An arginine in a loop, flanked by an isoleucine and a histidine, offered a positive charge on an otherwise rather acidic site. The target was a histidine kinase from Bdellovibrionota, possibly just one domain of it, and the binder was a nanobody.

Target sequence: MKHISVEEFTTPAVHVVDQNASIDIAFKIMKDNGIRHLPVSDGNQIVGIISERDVMSIYGKSWCDGVLVKDFMNESVLAVNKDDSLGEVAYQLSSNKVGSAIVLNNRNRVYGIFTVTDALNALVEVFVDDAYKRSDLRN

Starting nanobody: QVQLVESGGGLVQAEGSLRLSCLVSGDIPRNNALGWYRQAPGKQREFVARIASDGDTSYADSVRGRFTISKDNSKKTLYLQMGSLQPEDTAVYYCRLKTEDTYWGQGTQVTVSS

Predicted starting complex, target first:
Amino acid sequence: MKHISVEEFTTPAVHVVDQNASIDIAFKIMKDNGIRHLPVSDGNQIVGIISERDVMSIYGKSWCDGVLVKDFMNESVLAVNKDDSLGEVAYQLSSNKVGSAIVLNNRNRVYGIFTVTDALNALVEVFVDDAYKRSDLRN
Amino acid sequence: QVQLVESGGGLVQAEGSLRLSCLVSGDIPRNNALGWYRQAPGKQREFVARIASDGDTSYADSVRGRFTISKDNSKKTLYLQMGSLQPEDTAVYYCRLKTEDTYWGQGTQVTVSS
């Protein structure tokens, strides 16, 4: 029936981190911009995704000095287009067993990141319409 | 906490115009997308328009060319300029914010009379 694009449920991303950047730089970008996932570039293309969870697992430990984003990033990058079907992208996350996808615009530039959590929120939005109508929160 | 409050709804005659506003309060990540959805009685909520943080916009086919989405970051306000309104545009209009989380406003009623 109606095509629902993955764009609708994708977290926009305007920040990309270099794979040779330190974990501290990635963490600062996440904190300064209120984001929990960053696409990782090798200078030419997206080669990974790093999450706040990844960074927090080692942040502040003495042995993490000099640790690079490429040392902890997820290299299993699924890339999709923002106009792709929401359902097909969710299926690809599941079948490829990855937690997120890089969403590209029609010029092959990063539009954002679509995560398993985004997919779950999309299911809630589709099946529980009144859950998002907040006329009264007391009950 | 993030709150979205719509305003500007009302009764308008066919072919008329109306501008909706959505005031966004709270700490919001710079990477976000704002949009409008609507729900007519007895129908599922549907997408109307979206604007990403970089200014990229998208519209439902049913409103393309008639509606314009915009935002004013200094006022933290999202707008929907609705022109050439028809009775089929009658619905409750909702503001939606997408970050890593999703937030909804409570809605504002738009009624277009013939």

Every structure and outcome here was predicted, and nothing was measured. Residues are numbered sequentially along each chain, not by an antibody scheme.

At the start, the nanobody's CDR3 lay against target residues Phe9 to Thr11 and that arginine, Arg36, while CDR2 faced Glu7, Glu8 and Tyr111. Each step was compared with the parent sequence, the best design up to that point.

## Step 1: Pro29 and Thr99

Pro29 to Phe in CDR1 came together with Thr99 to Gly in CDR3. The proline had grazed target Asn33, and the threonine's backbone had hydrogen bonded to Thr11. The double mutant was expected to be a stronger binder and became the parent sequence.

Phe29 found no stable contact, Gly99 only brushed Thr11 and Pro12, and framework Glu46 lost its salt bridge to target Lys2. These contacts do not explain the gain, and neither mutation can be credited alone.

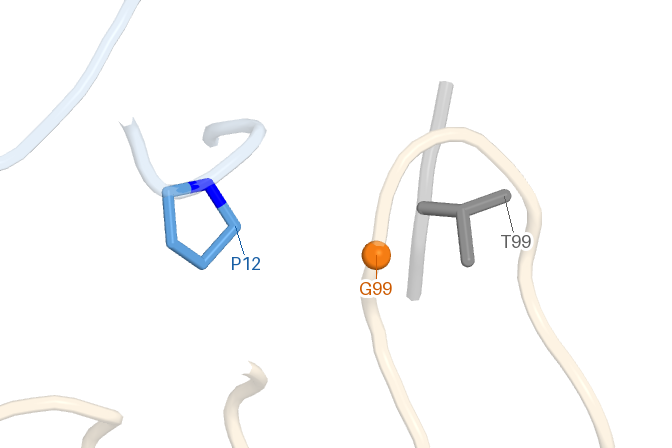
Thr99 to Gly near target Pro12, with the old side chain gray, the new one orange and target residues blue. Only one of the repeated predictions is pictured each time, with dashes for its possible hydrogen bonds; some don't hold up in repeat predictions, and the text doesn't count them.

## Step 2: Asp54

In CDR2, where the aspartate scarcely reached target Asn105 and Tyr111, the mutation was Asp54 to Glu. A stronger binder was predicted, and the change was kept.

Glu54 hydrogen bonded to Asn105 and packed against Tyr111. One extra methylene probably gave the same charge the reach it needed.

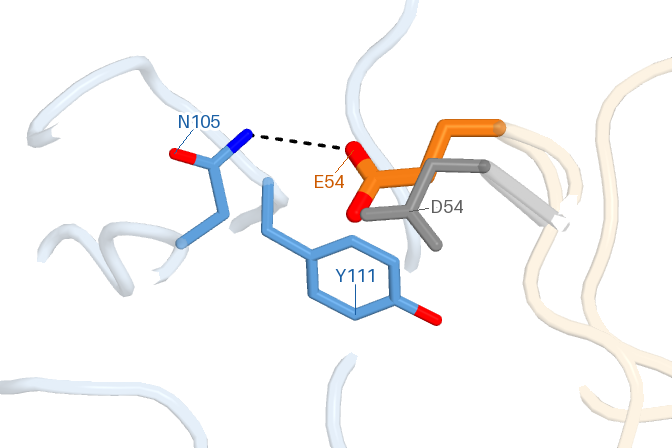
Asp54 to Glu, with target Asn105 and Tyr111.

## Step 3: Arg50

Arg50 to Pro replaced a CDR2 side chain resting on target Glu8. This variant was expected to be a much weaker binder and was dropped.

It could not be placed reliably on the target. Proline removed a positive charge beside two glutamates and, lacking a backbone NH, may also have disturbed the nanobody's strand.

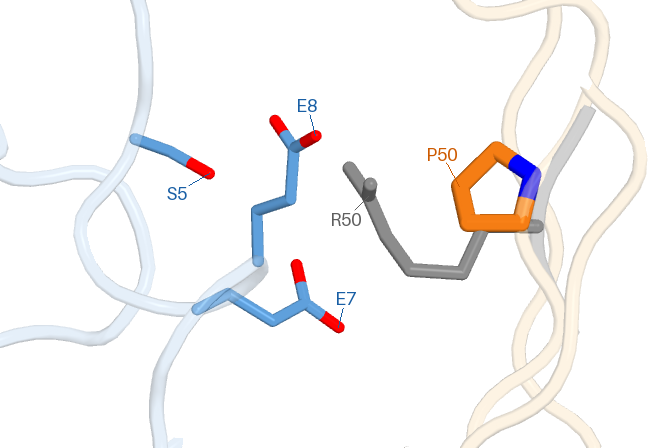
Arg50 to Pro, laid onto the parent's pose, with target Ser5, Glu7 and Glu8.

## Step 4: Glu100

Glu100 to Arg reversed a charge in CDR3. The glutamate had packed against target Thr11, Ile35 and Arg36 and hydrogen bonded to the Arg36 backbone. The prediction was for a far weaker binder, so the parent sequence stayed.

Arg100 turned to Gly34, bonding to its backbone. The binder's Lys98 came off Thr10, and Gly99 lost a backbone bond to Thr11 that it made in the parent. Arg36 probably disfavored a second positive charge, and new contacts from Arg50 and Glu54 did not compensate.

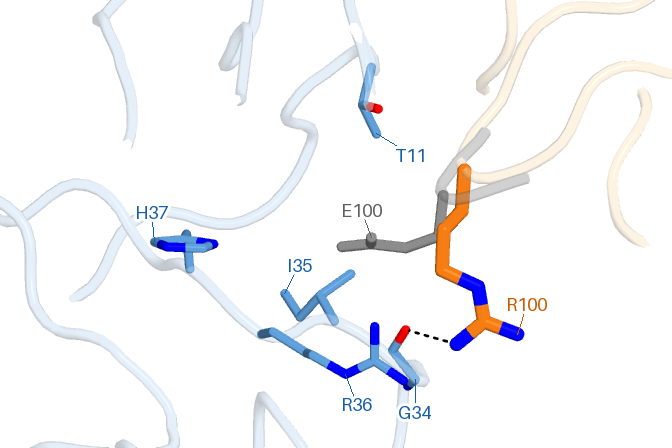
Glu100 to Arg, with target Thr11 and Gly34 to His37.

## Step 5: Ala52

Ala52 to Asn altered a CDR2 residue that leaned on target Tyr111. Expected to be a stronger binder, the variant took over as the parent sequence.

Asn52 kept the tyrosine contact and added a hydrogen bond to Glu7, which a methyl group cannot make and which plausibly helped. Elsewhere, the binder's Glu54 packed against Asn105 and its Asp101 gained a salt bridge to Arg36.

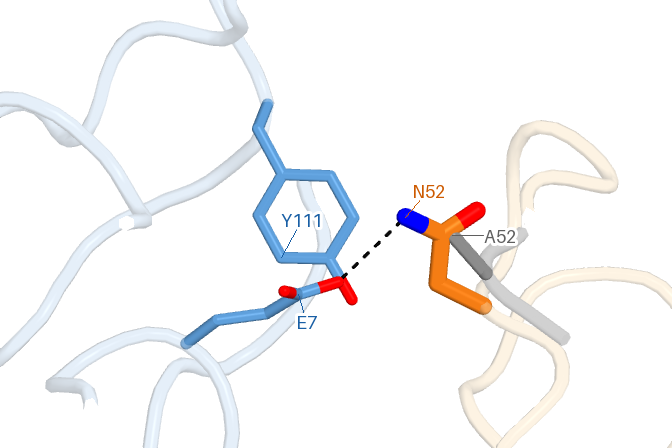
Ala52 to Asn, with target Glu7 and Tyr111.

## Step 6: Gly99

Gly99 to Val put a branched side chain on the residue whose backbone bonded to target Thr11. The result was expected to be a much weaker binder and was set aside.

The backbone bond survived, but neighboring Glu100 left Thr11 and bonded to His37, and Arg50 lost a salt bridge to Glu7. Branching may have strained the loop, though the similarly shaped threonine had been accommodated in the starting design.

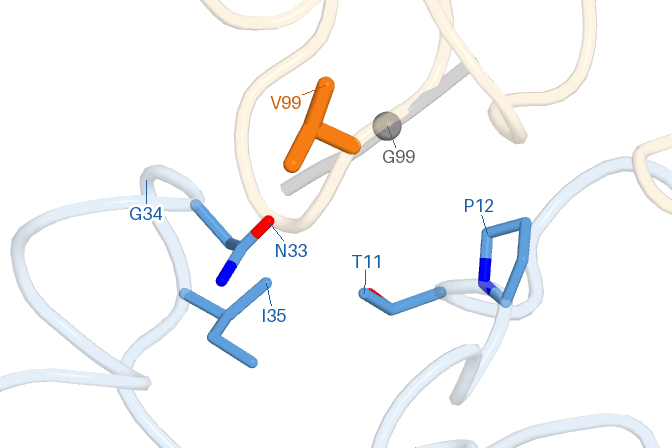
Gly99 to Val, with target Thr11, Pro12 and Asn33 to Ile35.

## Step 7: Glu100 and Asp101

Glu100 to Gln and Asp101 to Gln neutralized two CDR3 acids, both of which formed salt bridges with target Arg36. Together they gave what was expected to be a far weaker binder, and neither was kept.

Gln100 still lay against Thr11 and Ile35, Gln101 had no lasting contact, and Gly99 lost its bond to Thr11. Leaving Arg36 unpaired was the likely cost, although the two mutations' shares cannot be separated.

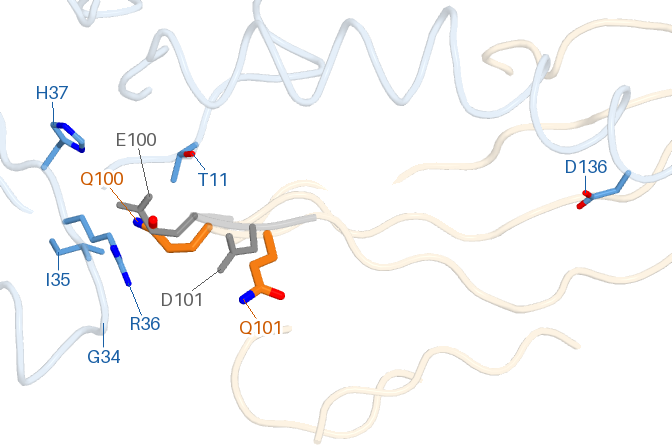
Glu100 to Gln and Asp101 to Gln, with target Thr11, Gly34 to His37 and Asp136.

## Step 8: Gly99 and Glu100

Gly99 to Arg and Glu100 to Arg changed the residues that held target Thr11 and Arg36. Again a much weaker binder was predicted, and the parent sequence stood.

No trustworthy complex emerged. Two bulky cations near Arg36 were probably unwelcome, but Arg100 had already done badly alone, so little can be said about Arg99.

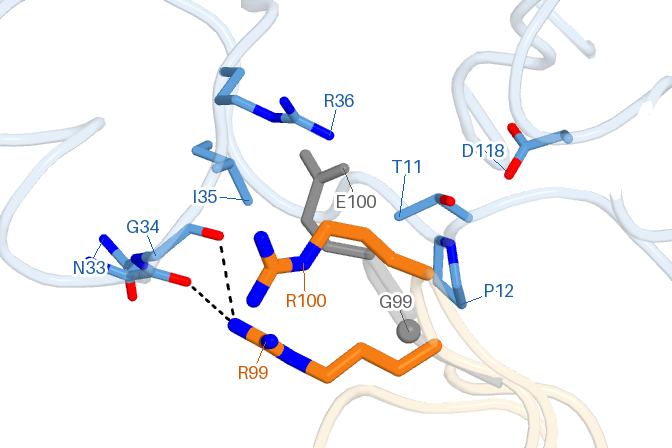
Gly99 to Arg and Glu100 to Arg, with target Thr11, Pro12, Asn33 to Arg36 and Asp118.

## Step 9: Glu100

Glu100 to Tyr offered target Arg36 an aromatic ring in place of its acidic partner. The tyrosine variant, expected to be a far weaker binder, was discarded.

Tyr100 did pack against Arg36 and hydrogen bond to it, but the salt bridges from both positions 100 and 101 were gone. Neutral contact apparently could not replace charge pairing.

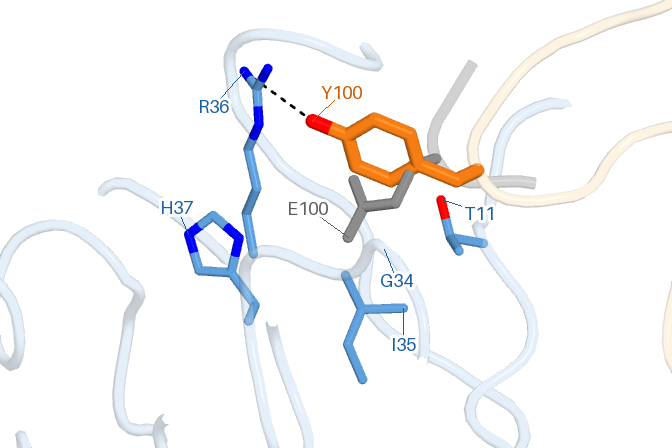
Glu100 to Tyr, with target Thr11 and Gly34 to His37.

## Step 10: Asn32

Asn32 to Arg lengthened a CDR1 residue that only skimmed target Pro12. It was expected to make a much weaker binder and was not retained.

The modelled placement was uncertain, so no contacts could be read. The space beside Pro12 may not suit a large side chain.

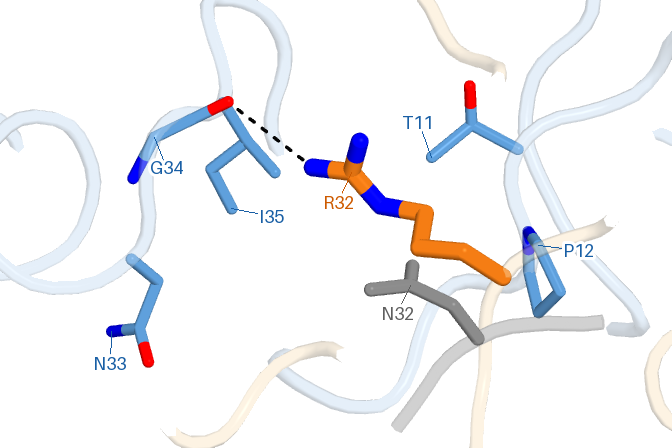
Asn32 to Arg, with target Thr11, Pro12 and Asn33 to Ile35.

## Step 11: Thr102

The mutation Thr102 to Gln fell on a CDR3 residue in marginal contact with target Glu125. A far weaker binder was expected, and the threonine stayed.

Here too there was no reliable binding geometry. So faint a contact does not explain the loss; perhaps threonine supported the shape of CDR3.

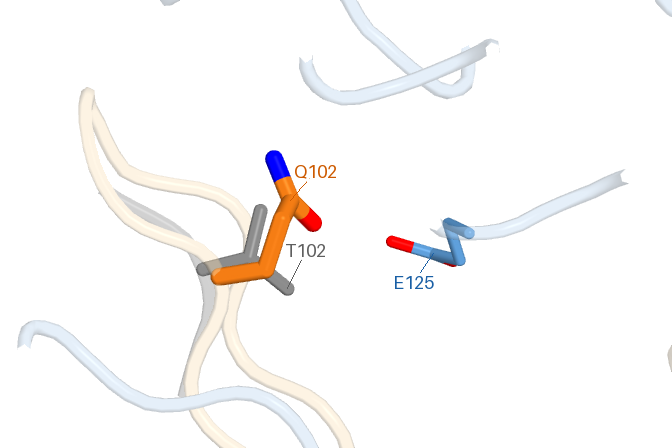
Thr102 to Gln, laid onto the parent's pose, with target Glu125.

## Step 12: Asn32

Asn32 to Phe placed a ring where the asparagine had brushed target Pro12. The variant was expected to be a weaker binder, though less drastically than with arginine, and was also dropped.

Phe32 packed against Pro12 and Ile35, so added contact did not bring a better prediction. Both larger replacements lost ground, suggesting that the small asparagine fitted this spot better.

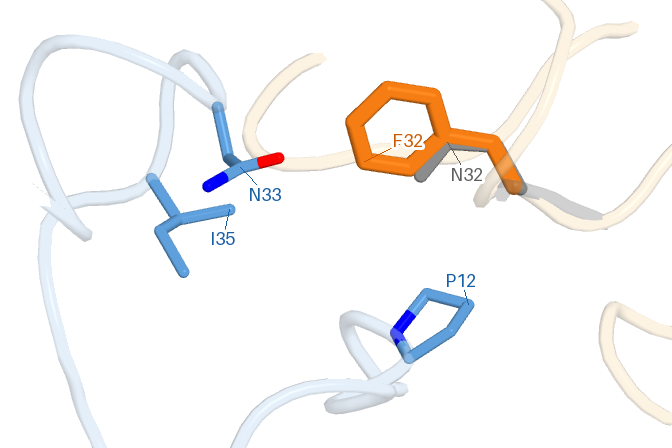
Asn32 to Phe, with target Pro12, Asn33 and Ile35.

## Step 13: Ser53

Ser53 to Pro stiffened CDR2 where it rested on target Pro12. The variant was expected to bind about as well as the parent sequence, which was retained.

Pro53 packed against Pro12 and Val14, and the binder's Asp56 gained a salt bridge to Arg107. However, Asn52 lost its bond to Glu7, and Glu54 its packing against Asn105 and Tyr111. Gains and losses seem to have cancelled.

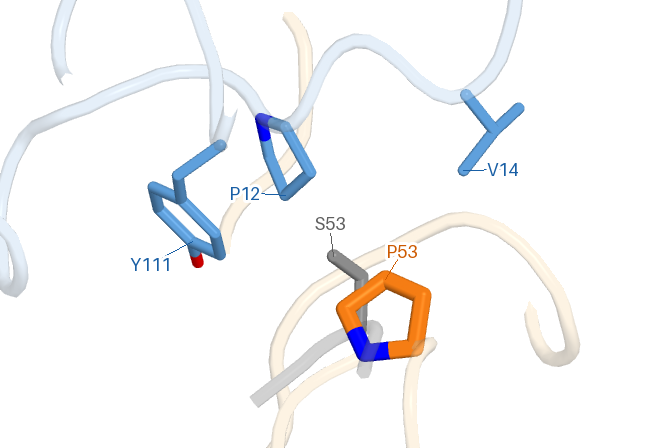
Ser53 to Pro, with target Pro12, Val14 and Tyr111.

## Step 14: Glu100

Glu100 to His put an imidazole in place of the acid that paired with target Arg36 and lay on Thr11 and Ile35. The prediction of a much weaker binder ruled it out.

His100 hardly reached Thr11, Gly34 or Arg36, and Asp101 lost its salt bridge too. Histidine probably lacked both the charge and the shape to hold this loop.

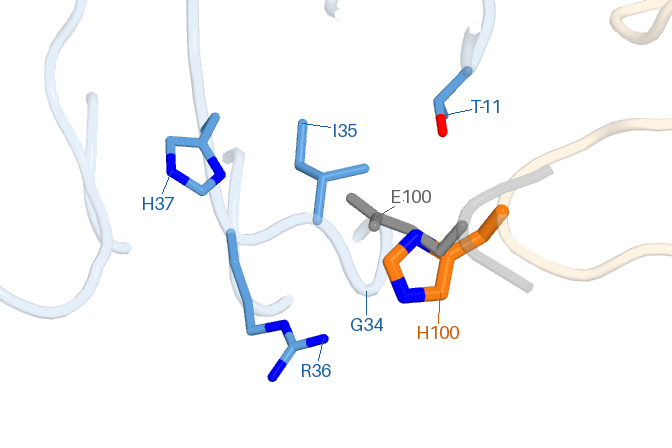
Glu100 to His, with target Thr11 and Gly34 to His37.

## Step 15: Asn52

Asn52 to Gly removed the side chain that bonded to target Glu7 and packed against Tyr111. What remained was expected to be a far weaker binder, so asparagine was kept.

Gly52 only grazed both residues, and a new salt bridge from Arg50 to Glu8 did not make up for it. The position seemed to need a side chain: alanine supplied packing, and asparagine added a hydrogen bond.

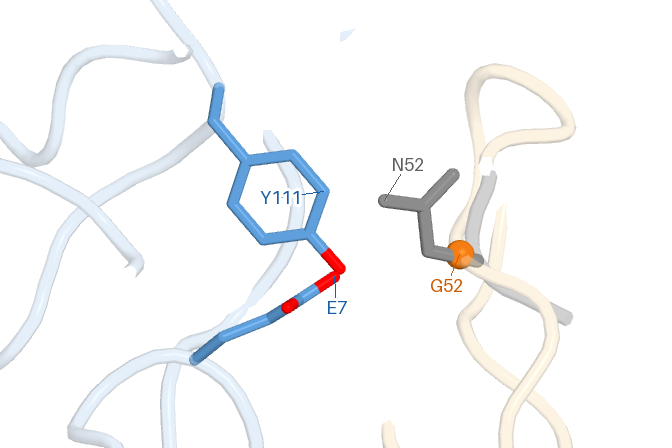
Asn52 to Gly, with target Glu7 and Tyr111.

## Step 16: Glu54

Glu54 to Arg reversed the charge of the residue contacting target Asn105 and Tyr111. This mutant was expected to be a much weaker binder and was not carried forward.

Its position on the target was unresolved. Arginine cannot accept a hydrogen bond as glutamate does, and the target's nearby Arg107 may have repelled it.

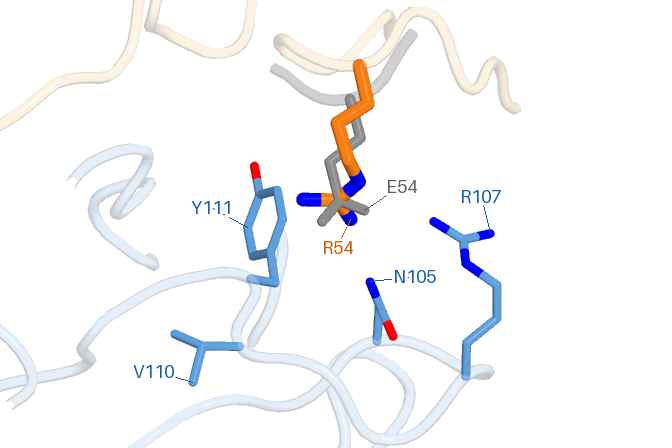
Glu54 to Arg, laid onto the parent's pose, with target Asn105, Arg107, Val110 and Tyr111.

## Step 17: Glu100

Glu100 to Leu made the residue facing target Thr11, Ile35 and Arg36 purely hydrophobic. A far weaker binder was predicted, leaving the parent sequence unchanged.

Leu100 packed against Thr11, Gly34 and Ile35 but let go of Arg36, as did Asp101. As with the other replacements here, the missing carboxylate was the likely cause.

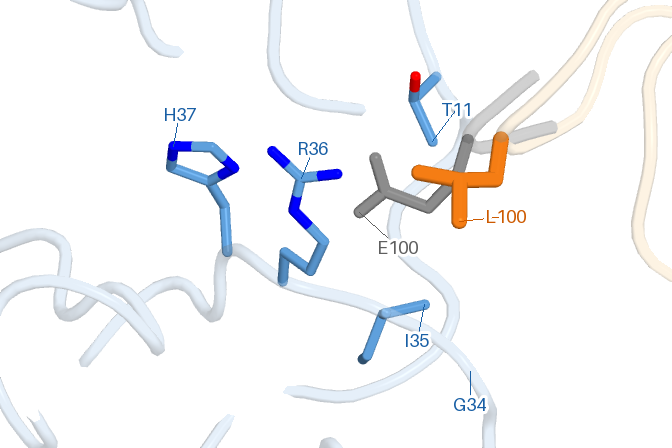
Glu100 to Leu, with target Thr11 and Gly34 to His37.

## What the target wants

The best design came from step 5 and carried Pro29 to Phe, Ala52 to Asn, Asp54 to Glu and Thr99 to Gly. Its interface was modelled with confidence, and it was expected to be a far stronger binder than the starting nanobody.

Final sequence: QVQLVESGGGLVQAEGSLRLSCLVSGDIFRNNALGWYRQAPGKQREFVARINSEGDTSYADSVRGRFTISKDNSKKTLYLQMGSLQPEDTAVYYCRLKGEDTYWGQGTQVTVSS

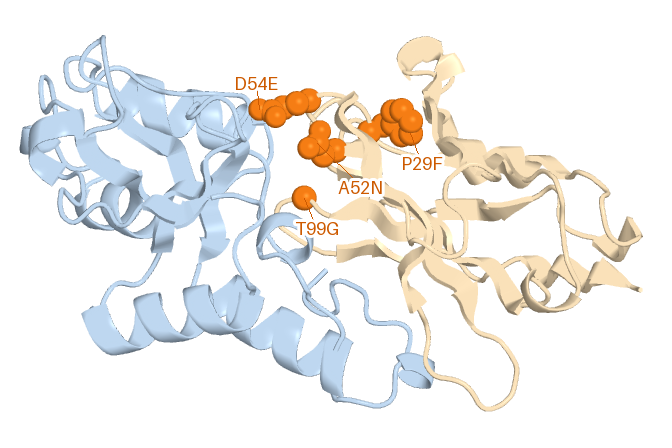
The whole final complex, with the target pale blue, the binder pale orange and side chains that differ from the start as orange spheres.

Above all, the predictions favored an acidic CDR3 against target Arg36, with Glu100 pairing with it and Asp101 alongside. Glycine was preferred to valine at binder position 99, where the backbone bonded to Thr11. In CDR2 they favored Arg50 beside the target's Glu7 and Glu8, a small hydrogen bond donor at 52 between Glu7 and Tyr111, and glutamate's reach at 54 toward Asn105.

The binder's Arg96 and Lys98 paired with target Glu125 and Asp118, while framework Tyr37, Gln39, Arg45 and Trp104 met Glu8, Asp130 and Glu125. None of these was mutated, so their importance was untested.

The predictions argued against neutral or positive residues at binder position 100, arginine at 54, proline at 50, glycine at 52, bulk at 32 and glutamine at 102. Extra packing did not pay when it cost the charge pairs and hydrogen bonds already in place.